Side-chain replacements in a minibinder for an archaeal YbjN domain protein

The binder covers a mostly helical surface on its target, a YbjN domain-containing protein from Archaea. The surface joins a stretch near the N-terminus to one much later in the chain, and mixes aromatic and aliphatic side chains with charged ones. All structures and outcomes here come from a structural model, so they are plausible predictions that no experiment has checked.

Target sequence: MSEKSGCMVKERIAFYLKLMNLNFEWSDEHNAFLVPYEISGHRHIVIISWSDTWIVIRTGILMKDEIPQGYREELYKKLLQANHDYYEFAYDMDAEGNIGFSEDIFVPALTFDVFWEEFNVIPIAVKYFWERIIPSLGEAKAPTKTDWIYI

Starting binder, 70 residues: RVSASQARMYGQVLPNAEDLLDELPENDPQAPKLRSILERLERNRARFLSSSDFNKLIDELFAIFKPFFR

Computed backbone of the complex, before any changes:
């Protein structure tokens, strides 16, 4: 692999984030960019990391214990249905049961327009989660969300 | 014709790219090159644009500013 493939990914993503006028910081701990974002009154943190092959853009939405009690099964069904209904949606769940959203980019295909399109799915999907999915769960109390980083 | 998605992208990118002139030191020899790239981006917004042409212009911007991100 050329140095352009490895070193240039970090510099390109930093430049793209700047060109999108986004606040971001580098996390040595996670070897990733962190992009704080507020959607529908809820604070989220987008994490952007990569391997030699894949750039992954992720955000955490709700931890398992923040899901309205008694509504987990209905929520999971609605997330899977949303993934089916919207080609670009990719809600997912980690091994701990925490709900997030992930997009990826093949490293050799990294261009600004691809990055812009993939990144901007995140706020759309998170907004859909809070404004369409959560209210559809009937009379459940609104979830209390904490800040966390979805790996 | 430019799609709605491309129009939103240009609307975000162009002002932010124009602000990059303020990031260069006064009388930086790269300022004319940056202005030329911005003019070409504006013309490409007004025309039917290929992804290749757009991304080439973004790569030219990146080349000017790459040292600032090390």
């Amino acid at each position: 692999m050329s140095e352009k493939s490895g070193c240039m990914v970090k510099e390109r993503i930093a430049f793209y984030l700047k060109l999108m006028n986004l606040n971001f910081e580098w996390s040595d701990e996670h070897n990733a960019f962190l992009v704080p974002y507020e959607i529908s009154g809820h604070r989220h943190i987008v994490i952007i990391s990569w391997s030699d092959t894949w750039i992954v853009i992720r955000t955490g939405i709700l931890m398992k214990d923040e899901i309205p009690q008694g509504y987990r099964e209905e929520l999971y069904k609605k997330l899977l249905q949303a993934n089916h209904d919207y080609y670009e949606f990719a809600y997912d769940m980690d091994a701990e049961g925490n709900i997030g959203f992930s997009e990826d980019i093949f490293v050799p295909a990294l261009t600004f327009d691809v990055f812009w399109e993939e990144f901007n799915v995140i706020p759309i999907a998170v907004k859909y989660f809070w404004e369409r999915i959560i209210p559809s769960l009937g009379e459940a109390k609104a979830p209390t969300k904490t800040d966390w980083i979805y790996i | 014709r430019v799609s709605a998605s491309q129009a939103r992208m240009y609307g975000q990118v162009l002002p932010n790219a124009e602000d990059l002139l303020d990031e260069l030191p006064e009388n930086d020899p790269q300022a004319p090159k940056l202005r030329s790239i911005l003019e070409r981006l504006e013309r490409n917004r007004a025309r039917f644009l290929s992804s290749s042409d757009f991304n080439k212009l973004i790569d030219e911007l990146f080349a000017i500013f790459k040292p600032f991100f090390r």

The binder's first and third helices lie across target F15, L19, F112 and W116, with target E11, R12, K18, D113 and E117 nearby. Each step makes one or more replacements in the parent sequence, the best design up to that point, and is compared with it. Replacements always refer to binder residues.

Step 1. L20->F + E23->A + K66->D scores far below the parent sequence. In helix 1, F20 keeps the leucine's contact with target F15 and adds target L19, but A23 cannot make the glutamate's salt bridge to target K18. In helix 3, K66 lay against target M8, whereas D66 puts a negative charge near target E11. Lost attraction and new repulsion may both contribute, though the replacements cannot be judged separately.

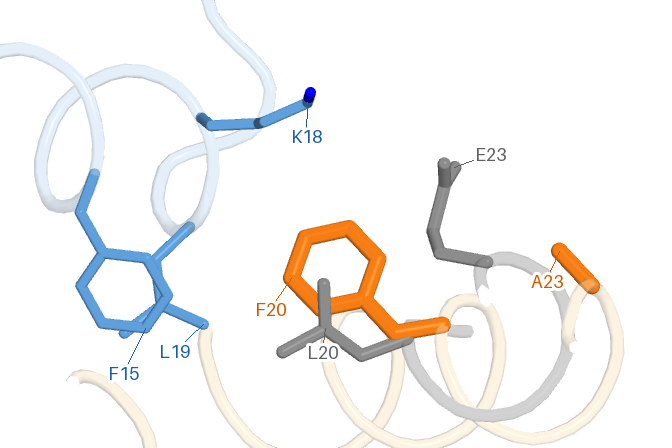
L20->F and E23->A near target F15, K18 and L19, with old side chains in gray, new ones in orange and target residues in blue. These views use one predicted model apiece and draw its polar contacts as dashes; the text follows the consensus of the predictions, so the two can differ.

Step 2. N16->Y is predicted to bind worse. In helix 1, the asparagine hydrogen-bonds to the backbone of target L19 and touches target L19 and N21. Tyrosine lies against target F15, K18 and L19 without that bond. Binder Q12 also loses its bond to the target M20 backbone, and binder L20 and E23 lose their partners. The ring seems to crowd a site suited to a short amide.

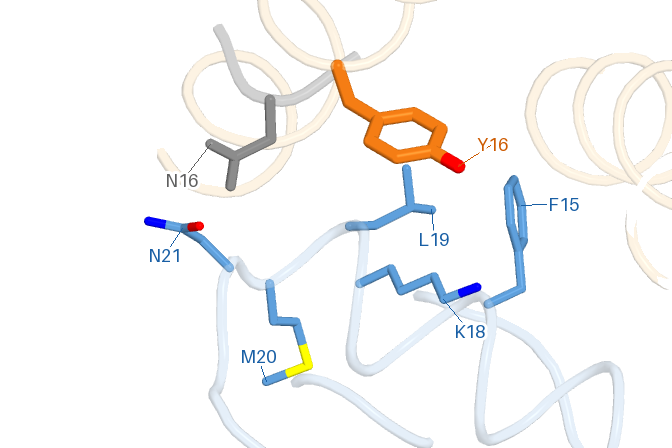
N16->Y beside target F15, K18, L19, M20 and N21.

Step 3. R8->Y + F54->L + D59->A scores far lower, and the model cannot place the binder reliably. In the parent sequence, R8 of helix 1 rests on target W116, while in helix 3 F54 covers target F112 and D113 and D59 pairs with target R12. The replacements remove two charges and shrink a hydrophobic side chain, and any of them could be responsible.

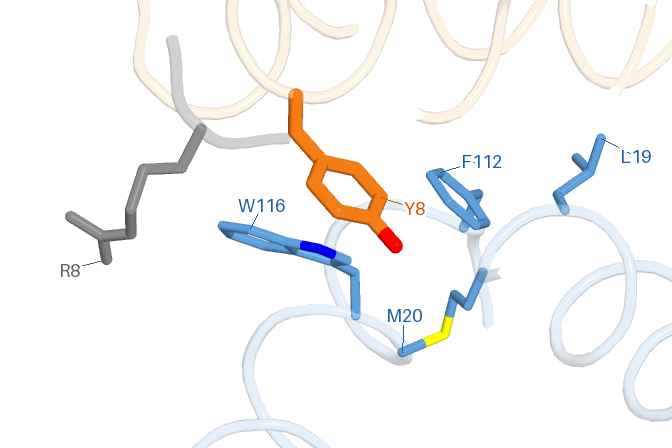
R8->Y with target L19, M20, F112 and W116.

Step 4. With F54->N + F62->Q + F65->W, predicted binding is far worse and the complex is uncertain. These phenylalanines of helix 3 cover target F112 and D113 (F54), target M8, E11, R12 and F15 (F62), and target F15 again (F65). Turning two into amides plausibly strips away too much nonpolar surface, although the bulkier tryptophan may share the blame.

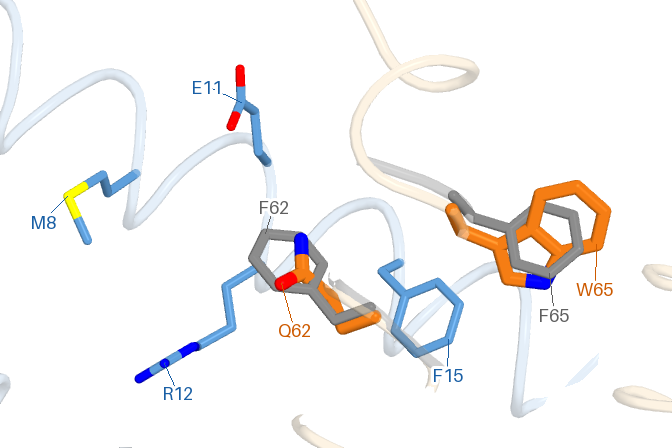
F62->Q and F65->W near target M8, E11, R12 and F15.

Step 5. F62->E alone scores below the parent sequence. Glutamate still touches target R12 and F15 and forms a salt bridge with the arginine, but it gives up target M8 and E11. Binder K66 also leaves target M8. The new charge pair apparently does not make up for the broad coverage of the ring.

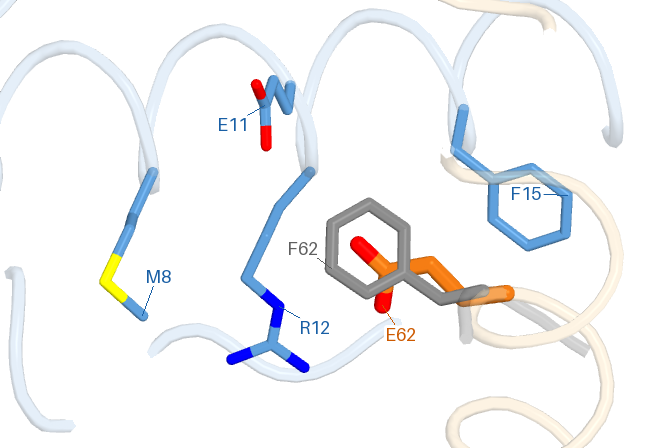
F62->E facing target M8, E11, R12 and F15.

Step 6. L34->F is predicted to bind better and becomes the parent sequence. The position is in helix 2, and neither side chain makes lasting contact with the target. Elsewhere, binder N55 gains a hydrogen bond to the target F112 backbone, binder K66 exchanges target M8 for a salt bridge with target E11, and binder E23 loses its bridge to target K18. The effect is presumably indirect, perhaps through the way the binder's helices fit together.

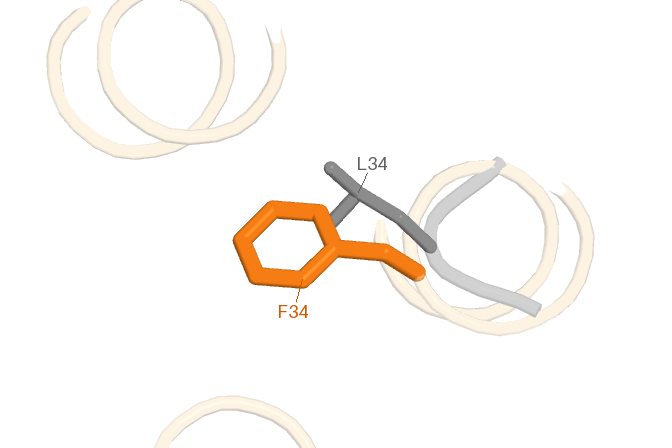
L34->F, with no target residue near enough to be drawn.

Step 7. Q12->N + L61->Y + F65->M falls far below the new parent sequence, with no dependable binding geometry. Q12 in helix 1 had hydrogen-bonded to target W116 and the target M20 backbone, a span that the shorter asparagine may not cover. L61 and F65 in helix 3 both met target F15, so the fit around that ring changes too. The causes cannot be separated.

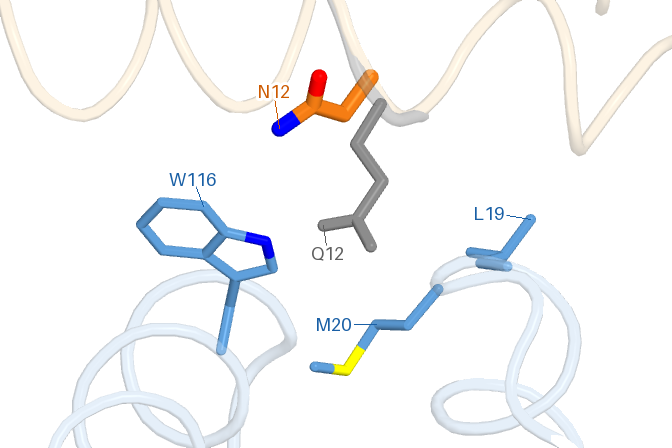
Q12->N near target L19, M20 and W116.

Step 8. L20->H + F62->Y + F69->Y is predicted to bind far worse, and again the binder's placement is uncertain. All the original side chains touch target F15, with F69 reaching it from the loop after helix 3. Each replacement adds polar atoms around this hydrophobic ring, which could be costly if they are buried without hydrogen-bond partners.

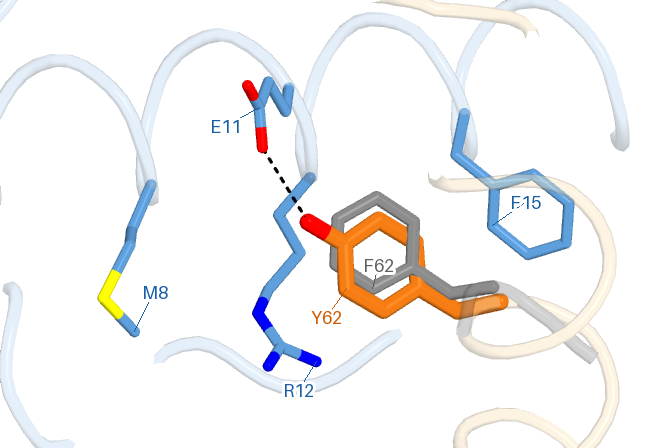
F62->Y with target M8, E11, R12 and F15.

Step 9. L61->I scores far below the parent sequence. Both isomers touch target F15 from helix 3. Binder V13 gains target L19 and binder F69 loses target K18, small shifts that do not explain so large a drop. Isoleucine branches closer to the backbone and may sit less comfortably in this helix.

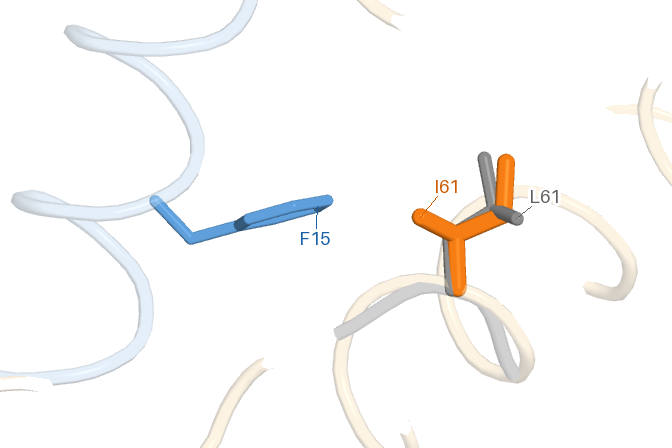
L61->I beside target F15.

Step 10. For L20->P, predicted binding is far worse and the model settles on no reliable complex. In the parent sequence, the leucine lies against target F15, K18 and L19. Proline offers less nonpolar surface and lacks the backbone NH that a helix uses, so it probably distorts helix 1 where it meets the target.

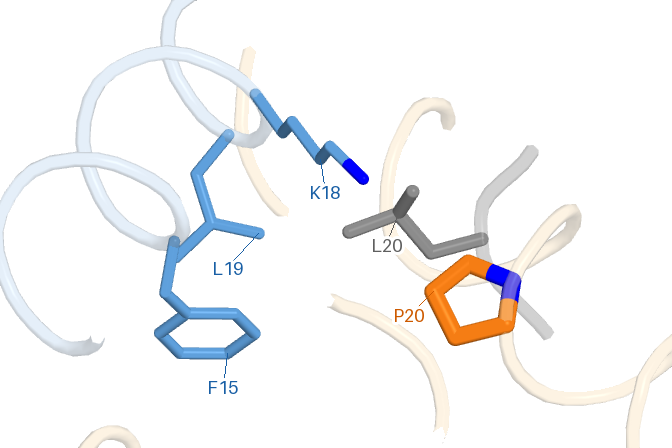
L20->P near target F15, K18 and L19.

Step 11. S5->A + L20->I + K66->Q scores about level with the parent sequence, which stays in place. A5, early in helix 1, loses the serine's hydrogen bond to target E117 and only grazes target W116 and E117. I20 keeps the leucine's partners, Q66 meets target E11 with a hydrogen bond instead of a salt bridge, and binder E23 pairs with target K18 again. Each change may be tolerated, or gains and losses may cancel.

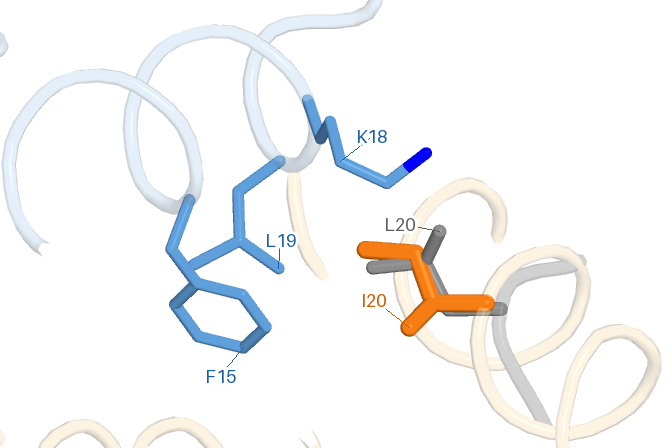
L20->I with target F15, K18 and L19.

Step 12. M9->Y is predicted to bind far worse. From helix 1, methionine fits against target F112, D113 and W116, whereas tyrosine only brushes F112. Binder Q12 also loses its hold on target M20 and W116, while binder V13 gains target L19. A rigid ring seems unable to occupy the space that the flexible chain fills, and disturbs the nearby hydrogen bonds.

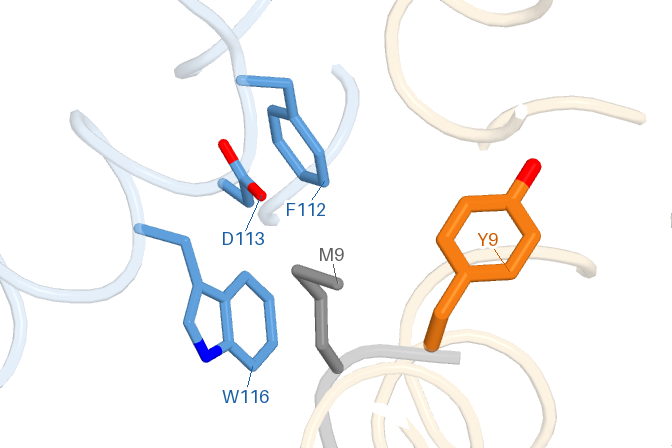
M9->Y near target F112, D113 and W116.

Step 13. L20->F + F62->Y + K66->L scores far below the parent sequence. F20 and Y62 touch the same target residues as their predecessors, and L66 stays against target E11 without the salt bridge. That lost bridge is the only change in contacts and does not obviously explain the size of the drop. Extra bulk around target F15 is another possibility.

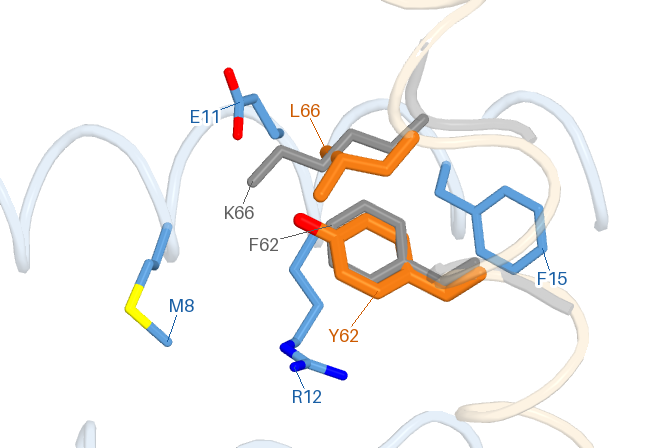
F62->Y and K66->L facing target M8, E11, R12 and F15.

Step 14. F48->G + F65->Y + K66->L scores above the parent sequence and replaces it. Position 48 lies in a loop away from the target, where glycine allows more backbone freedom. Y65 keeps the phenylalanine's contacts with target F15 and K18. L66 trades the salt bridge for nonpolar contact with target M8 while still touching target E11. No single replacement can take the credit, but K66->L now looks less likely to be the main problem in step 13.

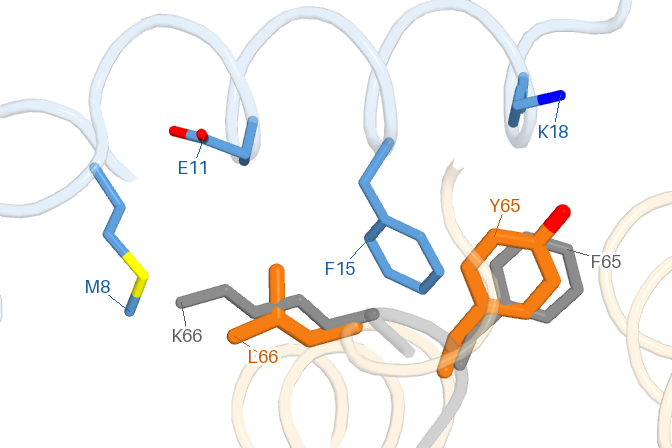
F65->Y and K66->L near target M8, E11, F15 and K18.

Step 15. F62->W is predicted to bind worse than this parent sequence. Tryptophan keeps target M8, R12 and F15 but loses target E11, as does binder F69. Together with step 5, this suggests that the site depends on the shape of phenylalanine as well as on nonpolar area.

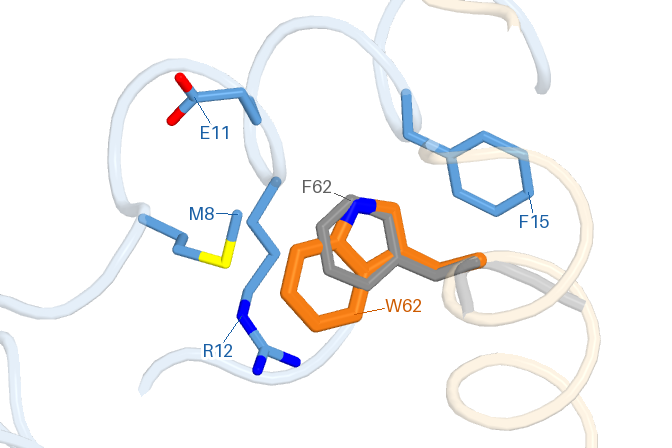
F62->W with target M8, E11, R12 and F15.

Step 16. R8->P leaves predicted binding about unchanged and is not carried forward. Proline touches target W116 as arginine did, although binder S5 loses its hydrogen bond to target E117. The arginine's charge seems dispensable, and proline may be easier to accommodate this early in helix 1 than at position 20.

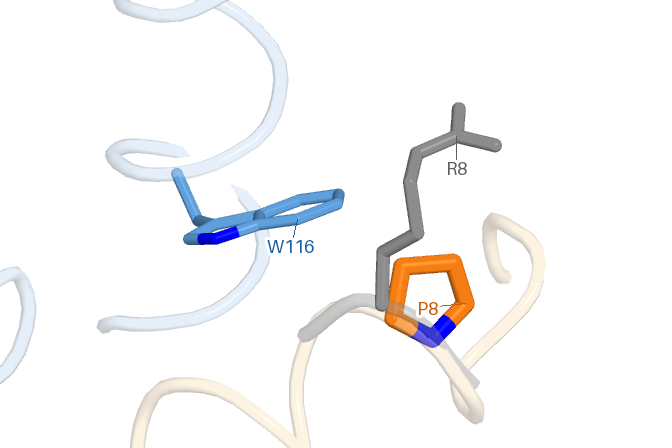
R8->P beside target W116.

Step 17. R8->W + M9->L + F62->H scores far lower. W8 stays on target W116, but L9 no longer reaches target D113 and H62 loses target M8. Binder S5, Q12 and F69 also lose contacts, with target E117, M20 and E11 respectively. The fit appears to loosen on both helices, so the drop cannot be pinned on one replacement.

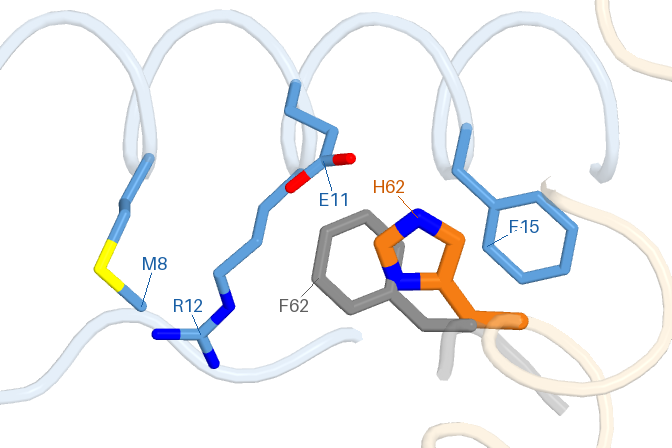
F62->H near target M8, E11, R12 and F15.

Step 18. M9->F + V13->I + N55->E is predicted to bind worse. Like the earlier tyrosine, F9 only skims target F112, and binder Q12 loses target M20. I13 extends the valine's contact with target F112 to target L19 and W116. In helix 3, E55 keeps the asparagine's bonds to the backbone of target F112 and D113, but loses those to the target T111 and D113 side chains and brings like charge near D113. Binder S5 shifts from target E117 to D113, and binder R8 pairs with target E117. The new contacts apparently do not offset the losses.

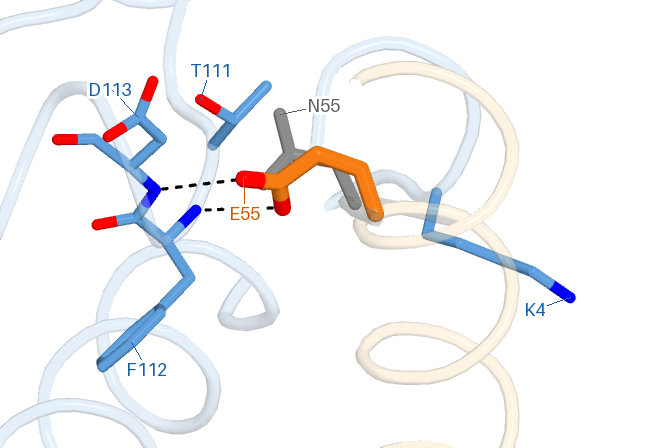
N55->E with target K4, T111, F112 and D113.

Step 19. L20->W scores far below the parent sequence. Tryptophan touches target F15, K18 and L19 just as leucine does, but binder Q12 loses its bond to the target M20 backbone, binder F54 leaves target D113, and binder N55 loses its bond to target T111. A new salt bridge from binder R70 to target E11 does not compensate. The large ring may wedge the binder out of position.

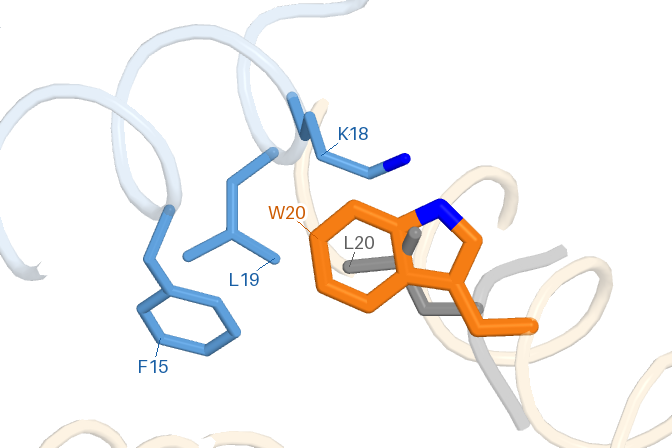
L20->W facing target F15, K18 and L19.

The best design is that of step 14, which carries L34->F + F48->G + F65->Y + K66->L. It is predicted to bind far better than the starting binder, and its modelled interface is confident.

Final binder: RVSASQARMYGQVLPNAEDLLDELPENDPQAPKFRSILERLERNRARGLSSSDFNKLIDELFAIYLPFFR

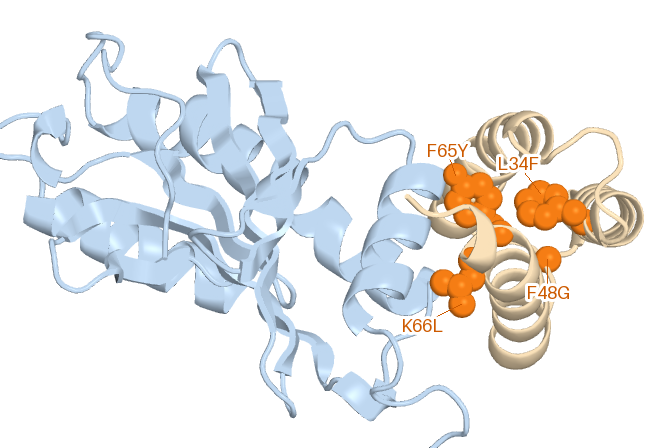
The whole final complex, with the target in pale blue, the binder in pale orange and side chains that differ from the start as orange spheres.

The predictions favor a close-fitting hydrophobic cover for target F15, made by binder L20, L61, F62, Y65 and F69. Position 20 suits a medium aliphatic side chain: leucine, or isoleucine in the one combination tried. Position 61 prefers leucine even to its isomer, and position 62 prefers phenylalanine to glutamate or tryptophan. Tyrosine at 65 and leucine at 66 are accommodated, although their separate effects are unknown.

Around target F112 and W116, the predictions favor flexible methionine at binder position 9. The best design also retains V13, F54 and I58 against target F112, and D59 against target R12, none of them tested alone. Binder amides supply much of the hydrogen bonding: Q12 to target M20 and W116, N16 to the target L19 backbone, and N55 to target T111, F112 and D113. Binder positions 5 and 8 appear more forgiving, and step 6 shows that a position outside the interface can improve predicted binding.

On these predictions, the things to avoid are aromatic rings at binder positions 9, 16 and 20, proline at 20, and probably acidic side chains next to target E11 or D113. This surface appears to reward close fit and intact hydrogen bonds more than added bulk or an extra salt bridge.